The starting design is a nanobody with no settled predicted position on its target, an acylphosphatase from Apilactobacillus.

Target: MKQTVKFIIKGKVQGVGFRWSTKNWADKINVKGYVQNLSDGSVKIVANIKDVNSFINGIKSLNNPFINIINIDYTLLNYKEYKTFSIKI

Starting design: QVQLVESGGGLVQAGGSLRLSCTASGRTISGFIVAWFRQAPGKERDRVSAISSSGGTTWYHDSVKGRFTISRDNAKNTVYLQMNSLKPEDTAVYYCAALKLLPDVGDGYELYWGQGTQVTVSS

Predicted starting complex, target first:
Amino acid sequence: MKQTVKFIIKGKVQGVGFRWSTKNWADKINVKGYVQNLSDGSVKIVANIKDVNSFINGIKSLNNPFINIINIDYTLLNYKEYKTFSIKI
Amino acid sequence: QVQLVESGGGLVQAGGSLRLSCTASGRTISGFIVAWFRQAPGKERDRVSAISSSGGTTWYHDSVKGRFTISRDNAKNTVYLQMNSLKPEDTAVYYCAALKLLPDVGDGYELYWGQGTQVTVSS
Repeated sequence: MKQTVKFIIKGKVQGVGFRWSTKNWADKINVKGYVQNLSDGSVKIVANIKDVNSFINGIKSLNNPFINIINIDYTLLNYKEYKTFSIKI
Repeated sequence: QVQLVESGGGLVQAGGSLRLSCTASGRTISGFIVAWFRQAPGKERDRVSAISSSGGTTWYHDSVKGRFTISRDNAKNTVYLQMNSLKPEDTAVYYCAALKLLPDVGDGYELYWGQGTQVTVSS
């Protein structure tokens, strides 16, 4: 059913509105989890997902042309149910 | 409110040069990241170049590195794209866009687009 998935997103993804764009989109499609900037310049997303490829395609399709994604890696985590989608500082 | 107006487009032979300008009104462009995009008929809009709010950092798509130069003059509220050694594949409508991050939780932002200026490079 749903899994807890961690995504690591590399590219021009910090300082360009990526976390806000991700939260707005996740809220619209009722996906729970969080998005967080990492110190190496990448962005981490942890979310409760039914279809990983669909979620990846959605992230690549965010309507903000200043975002430039070069790479997305993902890993399955032990299940944890999130109640909201939040921006983690 | 910010309005962006591009100028400097036109028809030029391959090997030629053009200088595009993106002038802002309503508010100062200082504090905005500014980028040039282009869109050829039937293609998606591509990122061409970007310049940081301070002007200290620039970025170029690999296809234009060494030929195009982005710069800004905050006193004139203008960002420039100097395009040298133009090729037919540079033919497109060129748009400027400006993005300002807002000081709140997360990456809230303002985003403004210009109307575009046509660049046509003949062989």

Every structure and outcome here is computed, and none is confirmed by experiment. Numbering runs sequentially along each chain, without an antibody scheme. Each trial makes replacements in the best binder so far, called the reference.

Trial 1 makes G108->P in the binder's CDR3 loop, where the glycine has no assignable contacts. According to the prediction, this greatly enhances binding, and the variant becomes the reference. P108 rests against target W20. Proline probably stiffens the loop while offering its ring to the indole.

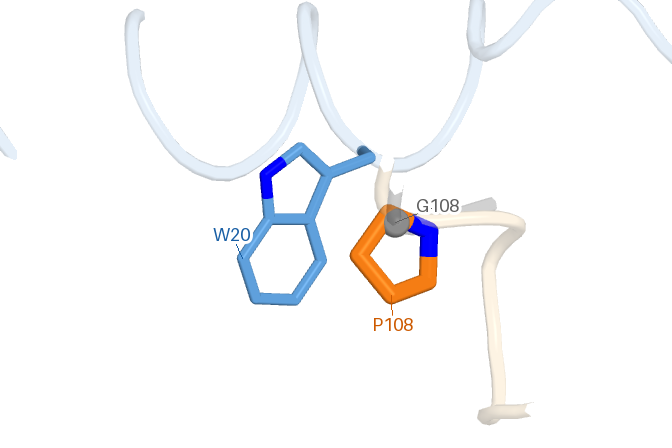
G108->P beside target W20, with the old residue gray, the new one orange and the target blue. Here and below, any dashes link polar atoms that lie close in one sampled model; the description keeps to bonds found in a majority of the models.

Trial 2 combines A98->I and G106->Y in CDR3. A98 grazes target F66, and G106 shares a backbone hydrogen bond with target W20. Swapped into the reference, the pair impairs predicted binding and is dropped. I98 still only grazes F66, while Y106 lies against target W20 and I87 without that bond. Binder V105 loses I87, and target V16 trades binder L101 for L99, suggesting that the added bulk shifts the loop.

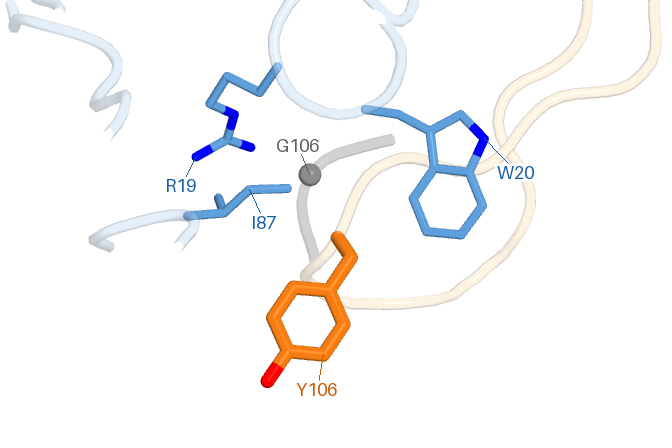
G106->Y with target R19, W20 and I87.

Trial 3 makes L99->S at a CDR3 leucine that leans on target F66. Modelled binding deteriorates sharply against the reference, which stays. No reliable placement remains, plausibly because a small polar serine cannot cover the phenyl ring.

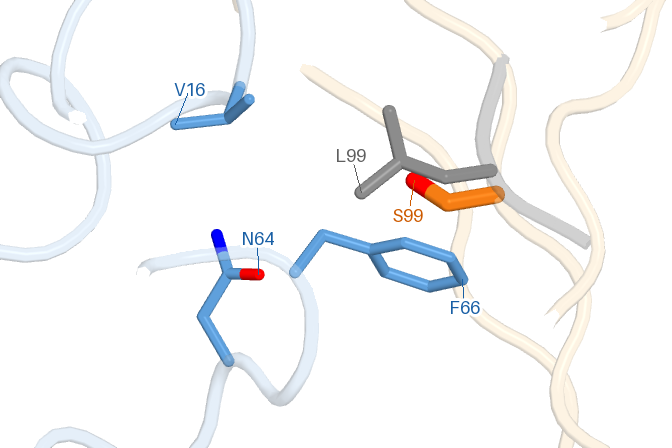
L99->S with target V16, N64 and F66.

Trial 4 makes Y109->W in CDR3. The tyrosine contacts target G17, W20 and N64 and hydrogen-bonds to S21 and N64. The result is a weaker predicted binder and is set aside. W109 keeps the packing and the S21 bond but exchanges the N64 bond for one to the G17 backbone. Tyrosine's hydroxyl may suit this partly polar site better.

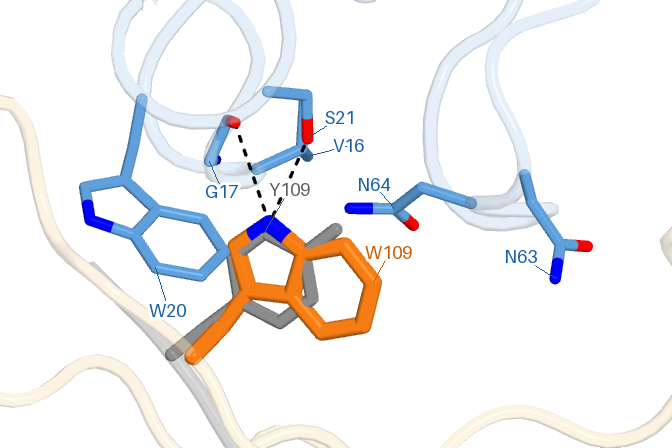
Y109->W with target G17, W20, S21 and N64.

Trial 5 pairs G106->Y with Y109->Q, changing the backbone partner of target W20 and the ring beside it. Binding is expected to diminish greatly, so the reference stands. The complex becomes uncertain. Losing the aromatic ring may compound a poor fit at 106.

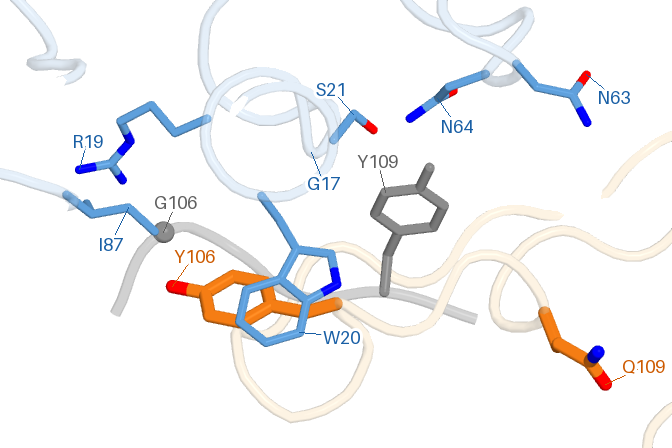
Y109->Q and G106->Y laid onto the reference pose, with target W20, S21, N64 and I87.

Trial 6 makes L99->E and P108->T, at residues that touch target F66 and W20 respectively. Together they severely impair computed binding and are discarded. No dependable pose emerges. A charge beside the phenyl ring and a looser loop could each contribute.

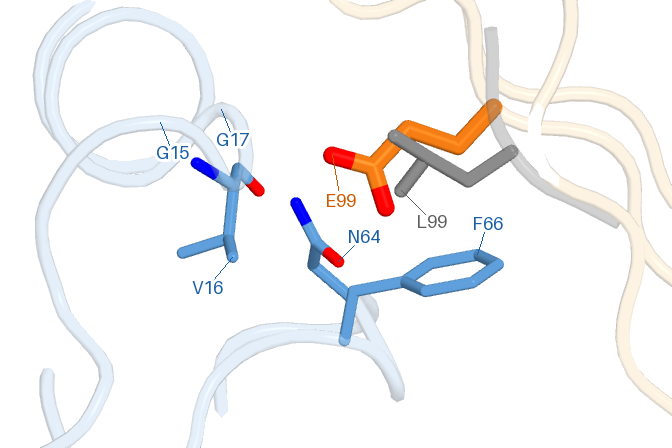
L99->E with target V16, N64 and F66.

Trial 7 makes Y109->T at the tyrosine bonded to target S21 and N64. Predicted binding falls far below the reference, which is retained. The binder has no clear position, probably because threonine, despite its hydroxyl, lacks tyrosine's reach and flat surface.

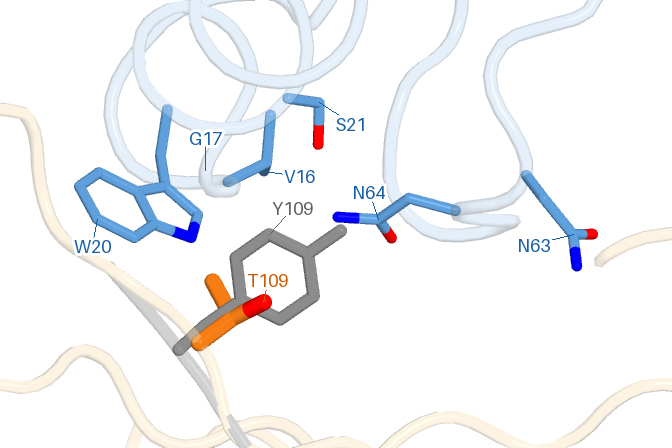
Y109->T with target G17, W20, S21 and N64.

Trial 8 combines A97->P and D104->G in CDR3. A97 touches target F66, while D104 has no consistent partner. This variant is a stronger predicted binder and becomes the reference. P97 meets target P65 as well as F66, and G104 still makes no steady contact. The wider nonpolar contact is a plausible cause, but removing a charge or freeing the backbone at 104 may also matter.

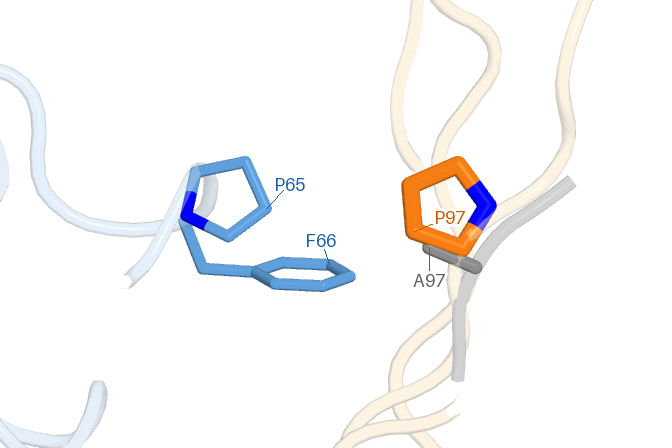
A97->P with target P65 and F66.

Trial 9 makes I33->Q in CDR1 along with A98->G. I33 sits against target F66, which A98 only brushes. By the prediction, the pair likely enhances binding, and both are carried forward. Q33 keeps the F66 contact and adds a hydrogen bond to the backbone of target G15, while G98 remains marginal. The amide's new bond may explain the gain, though neither replacement is tested alone.

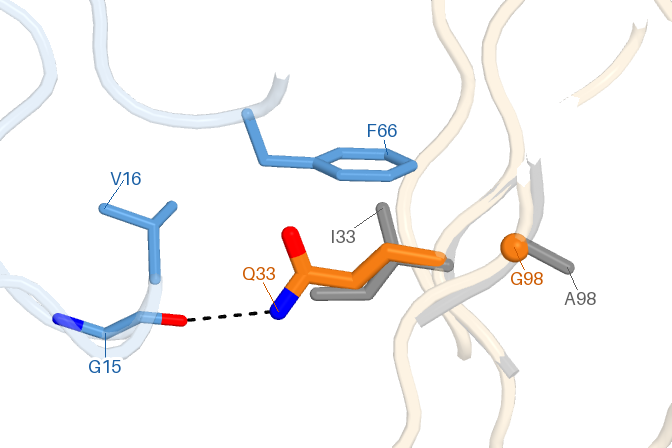
I33->Q and A98->G with target G15, V16 and F66.

Trial 10 makes V105->G and P108->G, at CDR3 residues covering target I87 and W20 respectively. Placed in the reference, they badly impair modelled binding and are not kept. G105 merely skims target R19 and I89, G108 skims W20, and binder G106 loses its backbone bond. Binder D107 gains contacts with target G17 and the R19 backbone, but these apparently cannot offset lost packing and a more flexible loop.

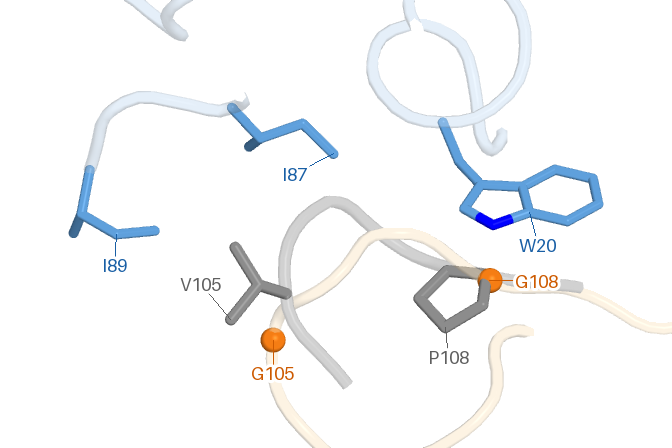
V105->G and P108->G with target W20, I87 and I89.

Trial 11 makes P97->F where the proline meets target P65 and F66. Computed binding declines, so proline stays. F97 touches the same pair, but binder framework residue W113 loses its contact with P65. The larger ring may crowd out this neighbor.

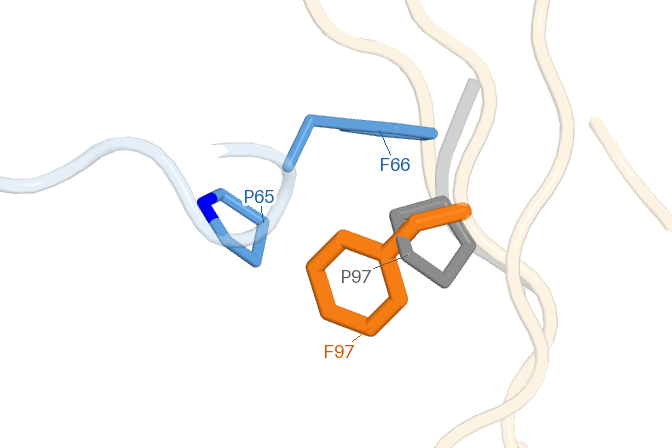
P97->F with target P65 and F66.

Trial 12 combines G98->L, at the fringe of target F66, with G106->H, at the backbone bond to target W20. The outcome is a far weaker predicted binder, and the reference is unchanged. Its contacts cannot be assigned. As in trial 2, one or both positions may lack room for a large side chain.

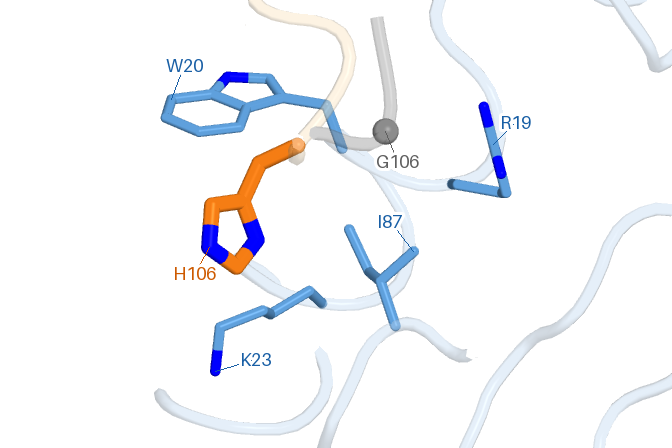
G106->H with target R19, W20, K23 and I87.

Trial 13 makes L99->F and G106->S, changing partners of target F66 and W20 respectively. The calculation points to greatly diminished binding, and neither is adopted. No trustworthy placement is found. Position 99 may need leucine's shape as well as its hydrophobicity, or 106 may need glycine's backbone freedom.

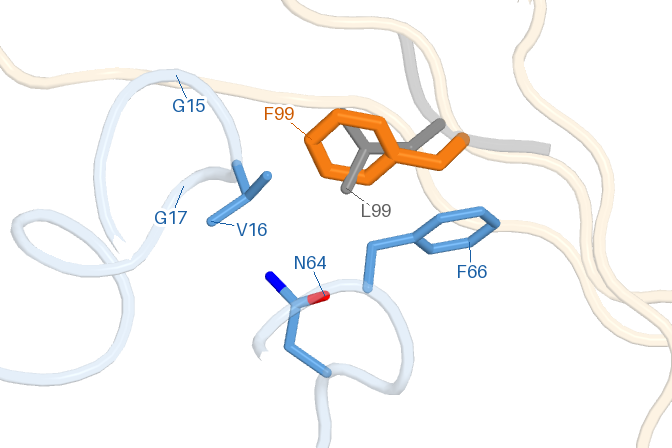
L99->F with target V16, N64 and F66.

Trial 14 makes L101->M at a CDR3 leucine lying over target G15. This replacement strongly impairs predicted binding, so leucine remains. M101 keeps G15, and both it and binder L99 gain target V16. The contacts do not explain the loss.

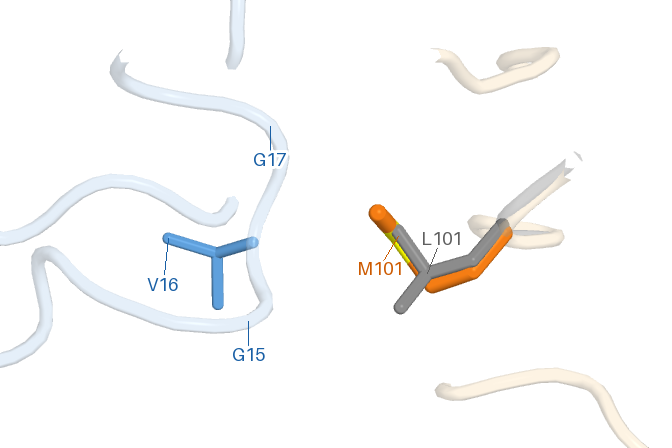
L101->M with target G15, V16 and G17.

Trial 15 pairs G98->L with Y109->N. G98 lightly touches target F66, while Y109 spans target G17, W20, S21 and N64. Expected binding drops steeply, and the reference holds. The pose is unresolved. Asparagine probably cannot fill tyrosine's site, although bulk at 98 may contribute.

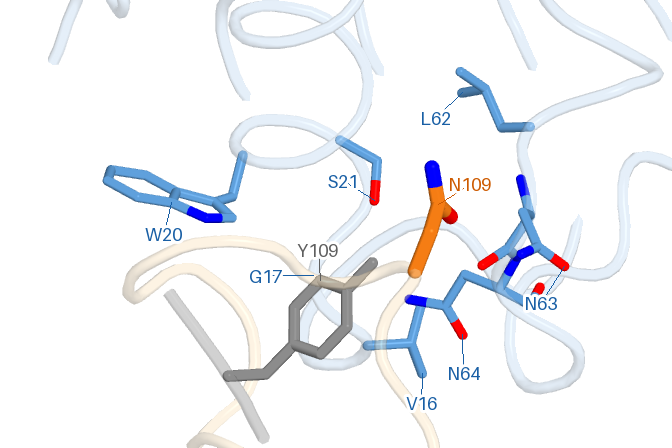
Y109->N laid onto the reference pose, with target G17, W20, S21 and N64.

Trial 16 makes P97->T and L99->G. Both old residues contact target F66, and the proline also meets P65. The variant is a much weaker predicted binder and is rejected. It has no well-defined pose, plausibly because F66 loses much of its nonpolar cover.

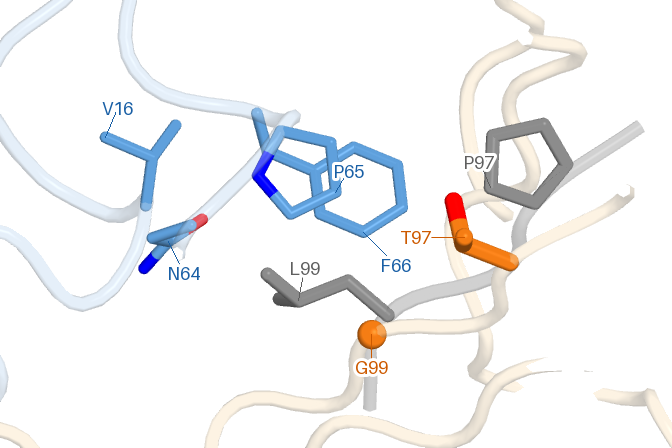
P97->T and L99->G with target V16, N64, P65 and F66.

The best design is therefore the reference from trial 9. It carries I33->Q, A97->P, A98->G, D104->G and G108->P, has a confidently modelled interface, and is predicted to bind far better than the start.

Final design: QVQLVESGGGLVQAGGSLRLSCTASGRTISGFQVAWFRQAPGKERDRVSAISSSGGTTWYHDSVKGRFTISRDNAKNTVYLQMNSLKPEDTAVYYCPGLKLLPGVGDPYELYWGQGTQVTVSS

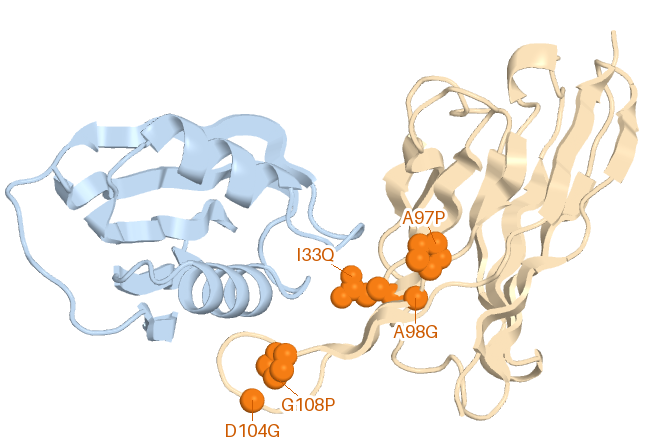
The whole final complex, with the target pale blue, the binder pale orange and side chains that differ from the start as orange spheres.

The predictions favor a snug, mostly nonpolar enclosure for the target loop at P65 and F66. Binder P97 and L111 contact both residues, A35 and L99 cover F66, and framework F37 and W113 cover P65. Proline fares better than phenylalanine at 97, and every variant lacking leucine at 99 fares far worse. Long polar side chains reach the target backbone nearby: binder Q33 bonds to G15, and binder R47 to P65 and I67.

At the target helix bearing R19, W20 and S21, the predictions favor proline at binder 108 against W20, and tyrosine at 109 for both packing and hydrogen bonds. Binder G106 supplies a backbone bond to W20, and binder D107 a salt bridge to R19. On the flanks, the branched binder residues L101 and V105 cover target G15 and I87 respectively.

The predictions argue against adding bulk at binder 98 and 106 together, stripping 105 and 108 to glycine, placing small polar residues at 99 or 109, and using methionine at 101. An extra contact is a poor guide by itself, since binder L99 gains target V16 only in variants predicted to bind less well.